Target, a stress-response A/B barrel domain-containing protein from Bacteroidota: MIHHIVMFKLSDTENRALKEHNKRELKKRLEALPPKIDVIRSMEVGINVKESPRAFDVVLVSTFDNLDDLETYRVHPAHQEVVSYVGQIREQTASVDYEM

Starting binder, a 66-residue minibinder: QNSSSGESSREILLRFARNPGARFEILAEVMTRAMEGDPEAVAALEALKRKYPDVYEEFMELSRTI

Modelled complex:
């Protein structure tokens, strides 16, 4: 089983309400993927509640049966739409893919 | 073949060049069409990788990451 973990740091804005909206919108878009992409074994999305200089804003916690299924997810059109959206709003992303 | 589904490779490249704010959206569309076997999208993707290597690689890296 592959664990796919992603942390998103969103671009700062002067408008705090806009940044909070973008966190919720990213969560919504990610959570819409499991019904569309059947290789997703599990998916959870969290919004950070503790502010700090090194904290990221959103976390994706997901699982797949194997690396081939992770590749099917990566190239899926629904995922590519999320990639396009993230490109507009992120400052940084970081990820770990591990087997357990 | 050409013309079966819409925008030609040349039209894709022109739209890409003229719309810097939509480049990831265009790449996502083109990748979907290329995976479906659209030869204009395949050609466009190859040309975008050659002509806009930094934007192309940024999209691919983001796609691999998330």
């Amino acid at each position: 089983m592959i664990h796919h973990i992603v942390m998103f740091k969103l671009s700062d804005t002067e408008n705090r309400a806009l940044k909070e909206h973008n966190k919720r919108e990213l969560k919504k878009r990610l959570e819409a993927l499991p019904p569309k992409i059947d290789v997703i074994r599990s998916m959870e999305v969290g919004i950070n509640v503790k502010e700090s200089p090194r904290a990221f804003d959103v976390v994706l916690v997901s699982t797949f049966d194997n690396l081939d299924d992770l590749e099917t997810y990566r190239v899926h059109p629904a995922h590519q739409e999320v990639v396009s959206y993230v490109g507009q709003i992120r400052e940084q992303t970081a990820s770990v893919d591990y087997e357990m | 073949q050409n013309s079966s589904s819409g925008e030609s490779s040349r039209e894709i490249l022109l739209r890409f060049a003229r719309n810097p704010g939509a480049r990831f959206e265009i790449l996502a569309e083109v990748m979907t069409r290329a995976m479906e076997g659209d030869p204009e999208a395949v050609a466009a993707l190859e040309a975008l990788k050659r002509k806009y290597p930094d934007v192309y690689e940024e999209f691919m890296e983001l796609s691999r990451t998330i």

The site centred on the target's helical stretch from Y73 to Q88, with loop residue R90 and strand residues including H4, V6 and F8. The binder met it with helices 2 and 4 and its terminal I66. All structures and binding changes here were computed, and none was confirmed by measurement.

## Candidate 1

With S to E at position 63, in helix 4, the binder was predicted to bind more strongly than the starting design. Serine had hydrogen-bonded to target R74 and Q80. Glutamate kept the Q80 bond and formed a salt bridge with R74, suggesting that the opposite charge helped. This became the baseline.

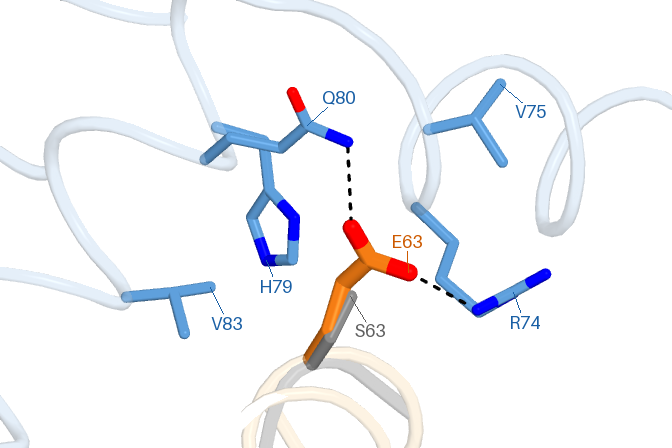
S to E at position 63 near target R74, Q80 and V83, with the old side chain gray, the new orange and target residues blue. Throughout, dashed lines are the polar contacts of just the one model drawn; only those that persist from model to model count as bonds in the text.

## Candidate 2

For E to Y at position 63, the computed verdict was much worse binding. The ring lay against target R74, V75 and Q80, but apparently could not make up for glutamate's salt bridge and hydrogen bond. E63 stayed.

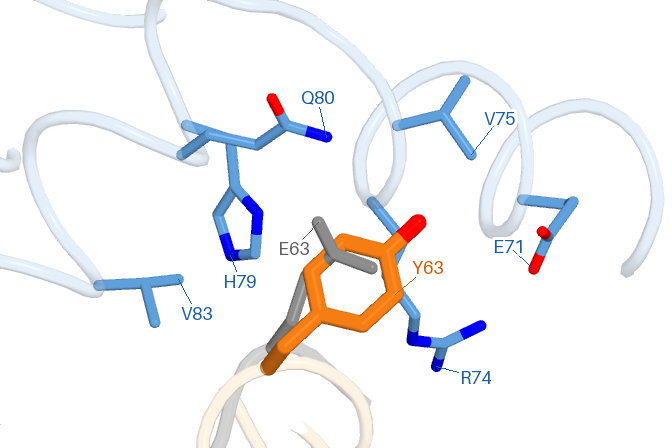
E to Y at position 63, near target R74, V75 and Q80.

## Candidate 3

M to Y at position 35, in helix 2, gave a binder predicted to be far tighter than the baseline. Methionine had only grazed target V75. Tyrosine rested against it and hydrogen-bonded to R74, probably benefiting from a ring with a polar tip. The edit was carried forward.

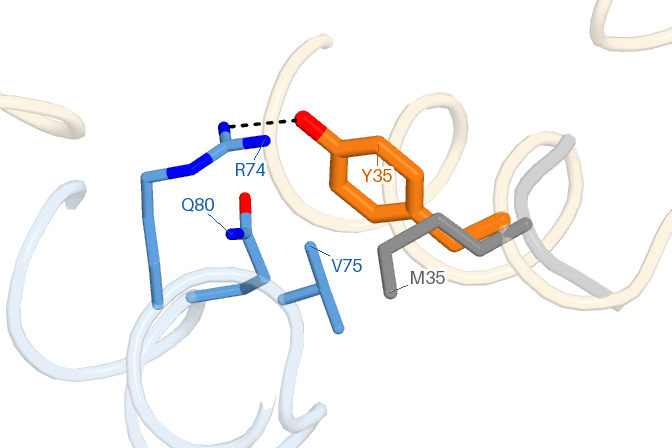
M to Y at position 35 near target R74 and V75, with the old binder overlaid on the new pose.

## Candidate 4

T to N at position 32, in helix 2, meant much poorer predicted binding. Both residues touched target P77, so the contacts did not explain the drop. T32 was retained.

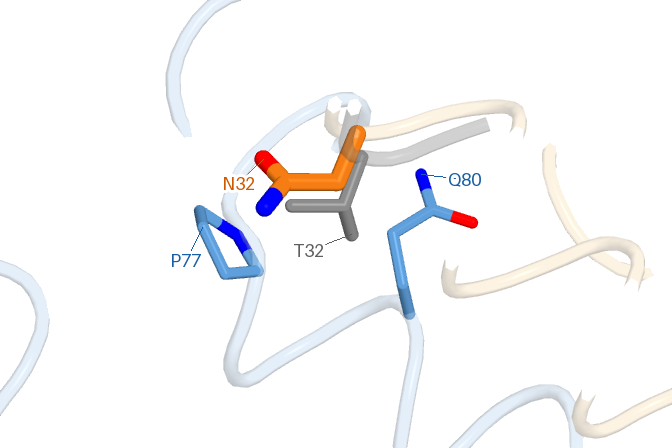
T to N at position 32, near target P77 and Q80.

## Candidate 5

With F to H at position 59, in helix 4, the binder was expected to bind worse. Histidine kept phenylalanine's contact with target V83 and added a hydrogen bond to Q80, but binder L62 lost touch with V83. The smaller, more polar ring may have supported that hydrophobic patch less well. The edit was dropped.

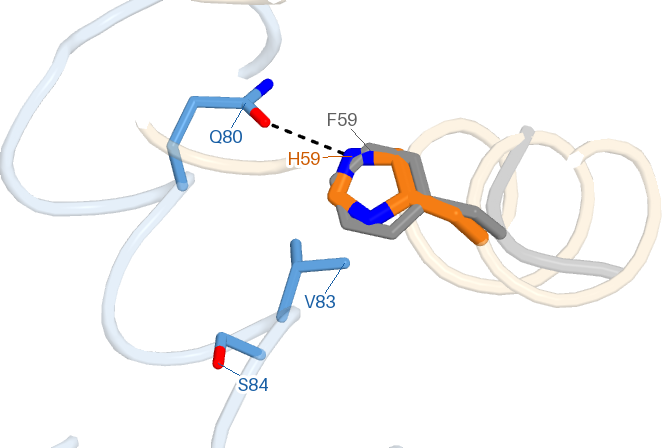
F to H at position 59, near target Q80, V83 and S84.

## Candidate 6

The computed call for R to W at position 64, in helix 4, was little change. Tryptophan leaned on target R74, which arginine had hardly reached, while binder L62 and I66 lost hydrophobic contacts. Gains and losses may have cancelled, and R64 remained.

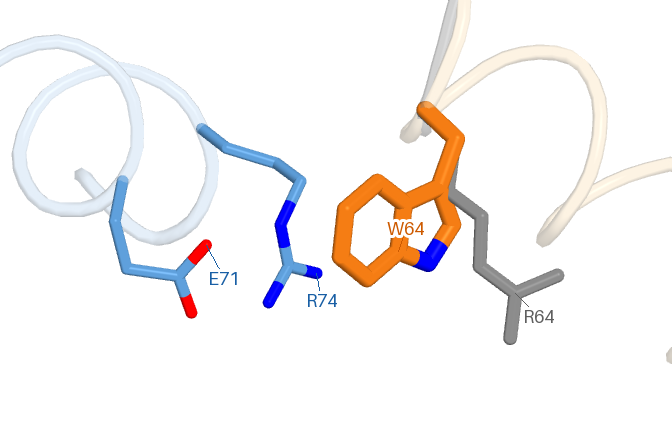
R to W at position 64, near target E71 and R74.

## Candidate 7

With Y to A at position 35, the binder was predicted to bind far less strongly. Alanine, presumably too short, held neither target R74 nor V75, and binder E63 also lost its salt bridge to R74. The baseline stood.

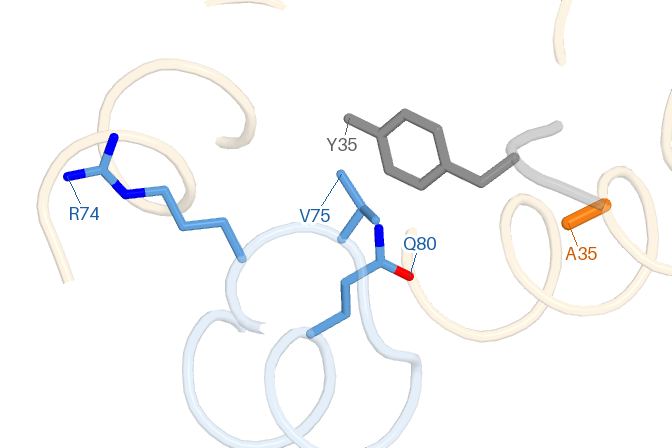
Y to A at position 35, near target R74 and V75.

## Candidate 8

For E to Y at position 58, in helix 4, the modelled verdict was a large loss. Tyrosine hydrogen-bonded to target R90 and the backbone of G87, but gave up glutamate's salt bridge with R90. Charge pairing seemed to matter more than the added contacts, and E58 was kept.

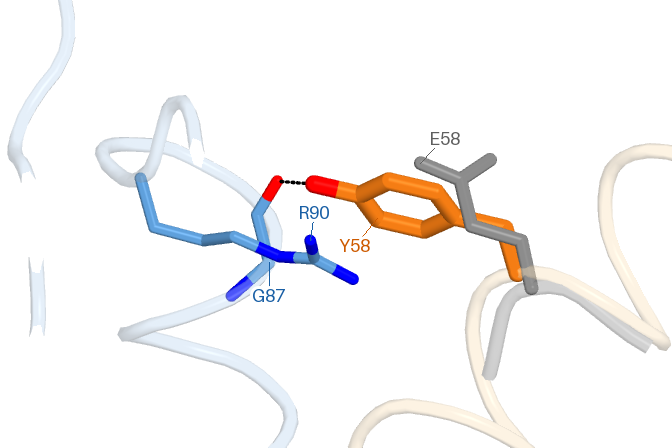
E to Y at position 58, near target G87 and R90.

## Candidate 9

Y to F at position 35 left the binder much looser in the prediction. Removing just the hydroxyl cost both the hydrogen bond to target R74 and steady contact with V75, suggesting that the bond also held the ring in place. Y35 stayed.

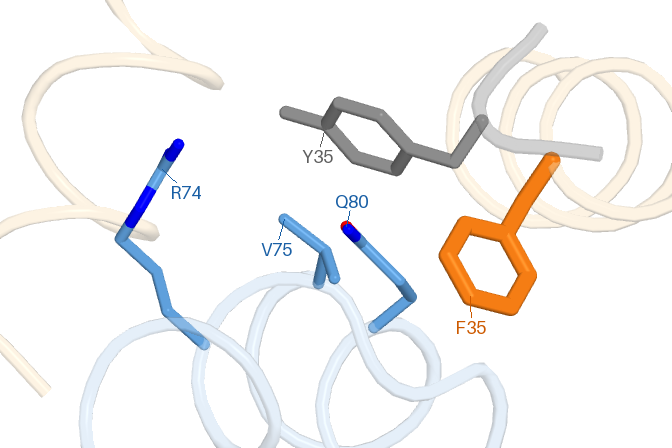
Y to F at position 35, near target R74 and V75.

## Candidate 10

E to D at position 25, in helix 2, together with F to Y at position 59, improved predicted binding. Aspartate kept a backbone hydrogen bond to target S84 and added hydrogen bonds to S84 and Q88. Tyrosine kept the V83 contact and bonded to Q80, as histidine had, but without displacing binder L62 from V83. Neither edit could be credited alone, and both entered the baseline.

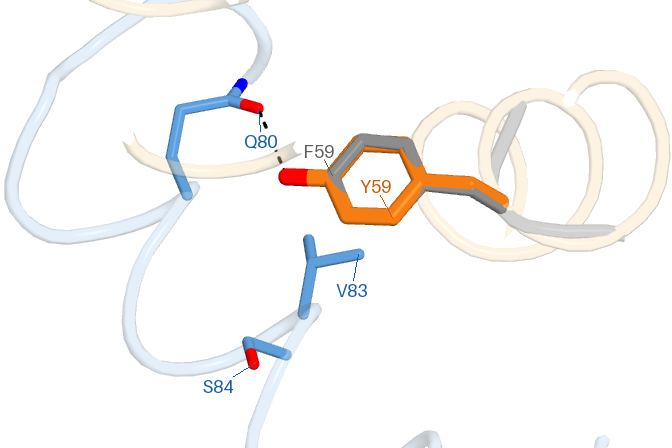
F to Y at position 59, near target Q80, V83 and S84.

## Candidate 11

With E to D at position 36, in helix 2, the binder was expected to bind about equally. Glutamate had only brushed target P77 and aspartate made no lasting contact, so there was probably little to lose. The edit was not adopted.

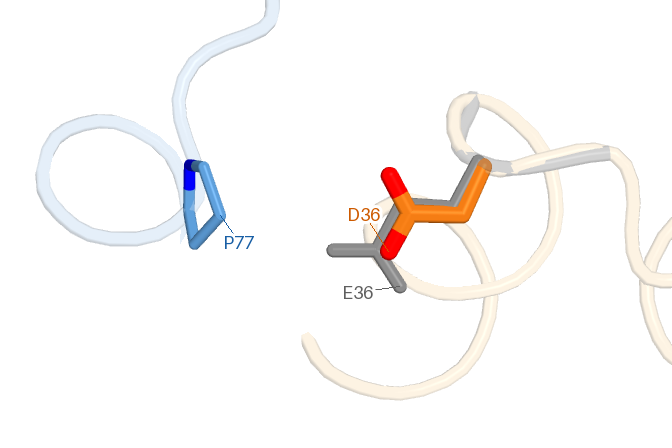
E to D at position 36, near target P77.

## Candidate 12

The computed call for Y to R at position 35 was sharply weaker binding. Arginine still reached target V75, but replaced the hydrogen bond to R74 with a nearby positive charge that likely repelled it. The baseline was unchanged.

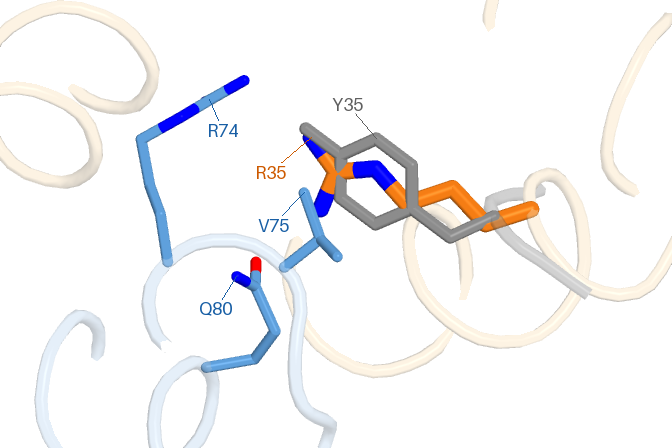
Y to R at position 35, near target R74 and V75.

## Candidate 13

With Y to L at position 35 and E to L at position 63, the binder was predicted to bind far less strongly. L35 still touched target V75 and L63 touched Q80, but the pair's only polar link to R74 was now a backbone hydrogen bond from L63. The loss could not be apportioned between the edits, and neither was kept.

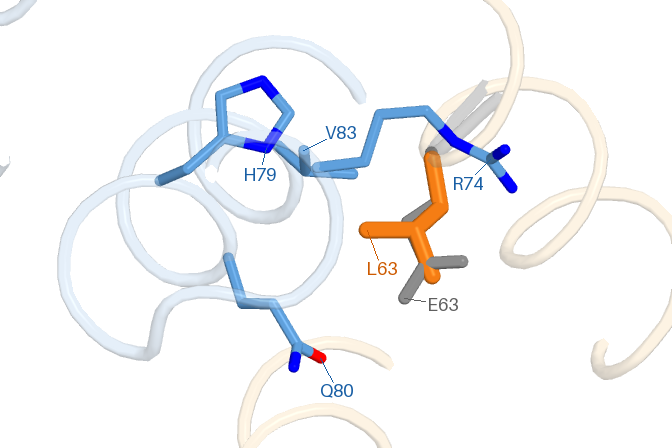
E to L at position 63, near target R74, Q80 and V83.

## Candidate 14

For Y to L at position 35 alone, the modelled verdict was much worse binding. Leucine preserved the contact with target V75 but could not hydrogen-bond to R74, so hydrophobic contact by itself seemed insufficient. Y35 remained.

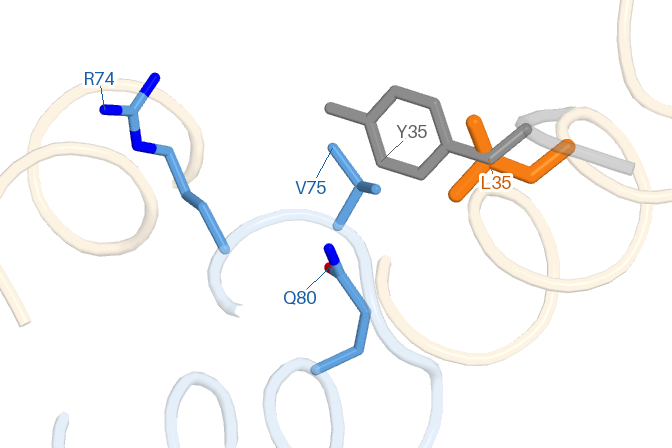
Y to L at position 35, near target R74 and V75.

## Candidate 15

D to L at position 25 gave a binder predicted to be on par with the baseline. Leucine retained the backbone bond to target S84 and shed aspartate's other hydrogen bonds to S84 and Q88. These apparently added little, which hinted, without proof, that Y59 explained more of candidate 10's gain. D25 stayed.

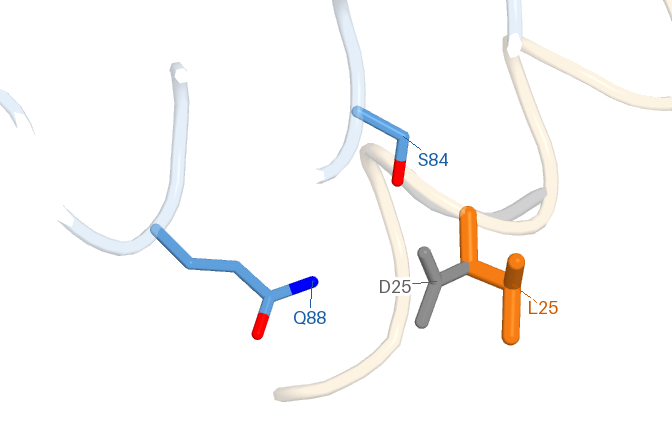
D to L at position 25, near target S84 and Q88.

## Candidate 16

L to R at position 62, in helix 4, meant much poorer predicted binding. Leucine had nestled against target V83 and V86. The variant could not be placed reliably on the target, so its contacts were unknown, though a charge plausibly suited those valines badly. L62 was retained.

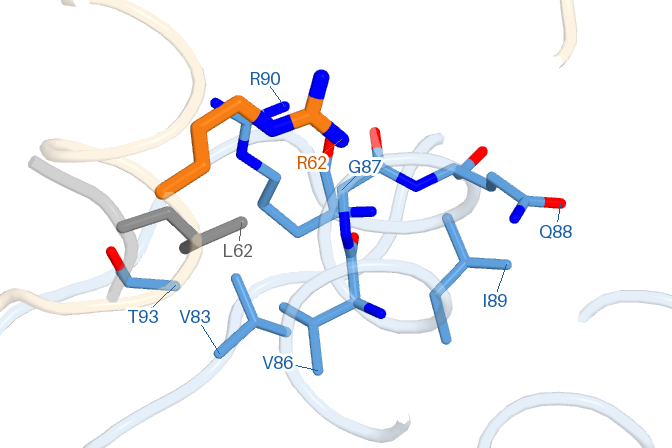
L to R at position 62 near target V83, V86 and R90, with the variant overlaid on the earlier design's pose.

## Candidate 17

With F to Y at position 24, in helix 2, the binder was expected to bind about as well. Both rings lay against target S84 and G87, with the same backbone bond to S84. Binder E58 lost its salt bridge to R90 without evident cost, a caution against attributing candidate 8's drop to that bridge alone. F24 was kept.

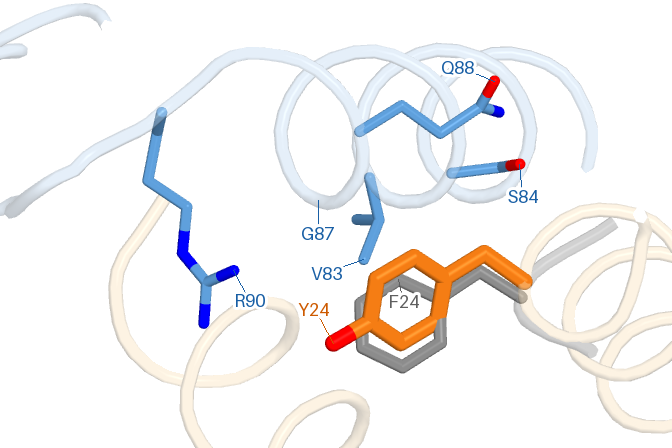
F to Y at position 24, near target S84, G87 and R90.

## Candidate 18

The computed call for F to M at position 24 was essentially flat. Methionine reproduced the contacts with target S84 and G87, suggesting that a ring was not required. The baseline stood.

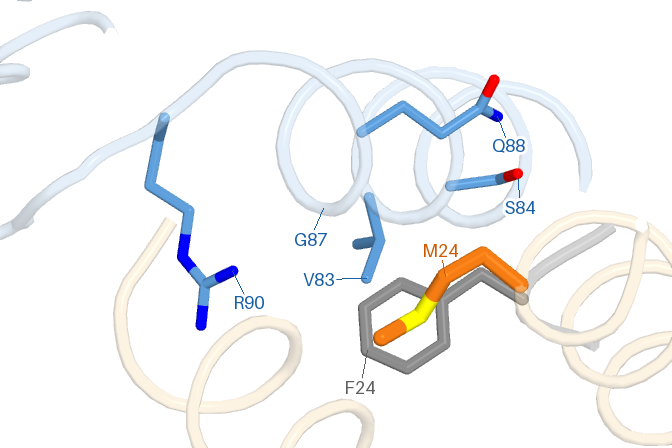
F to M at position 24, near target S84 and G87.

## What the target wanted

The best design was candidate 10, carrying D25, Y35, Y59 and E63. It had a confidently modelled interface and was predicted to bind far better than the start.

Final binder: QNSSSGESSREILLRFARNPGARFDILAEVMTRAYEGDPEAVAALEALKRKYPDVYEEYMELERTI

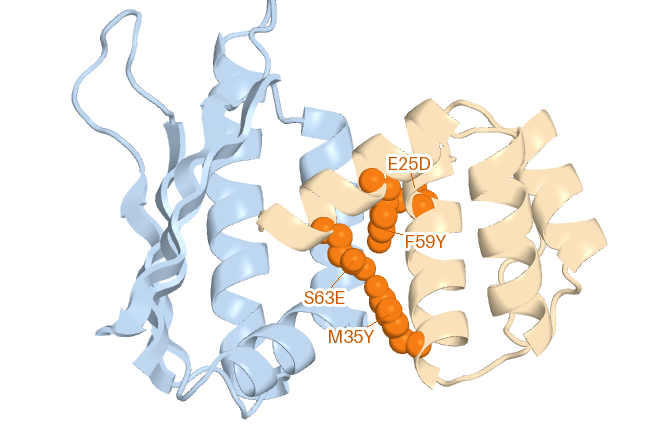
The final complex, with the target pale blue, the binder pale orange and side chains differing from the start as orange spheres.

The predictions favored polar partners for target R74: glutamate at binder position 63 for a salt bridge, and tyrosine at 35, which also covered V75. They favored glutamate at 58 facing R90, threonine at 32 against P77, and leucine at 62 against V83 and V86. At 59 they favored a large ring on V83, with tyrosine also reaching Q80, although it was only introduced alongside D25. Binder I66, never edited, contacted target V6, F8, V82, V83 and V86 and made backbone hydrogen bonds to H4, Y73 and H79.

Positions 24, 25, 36 and 64 tolerated the replacements tried. The predictions argued against losing the tyrosine at 35, replacing either glutamate at 58 or 63 with tyrosine, and placing asparagine at 32, histidine at 59 or arginine at 62.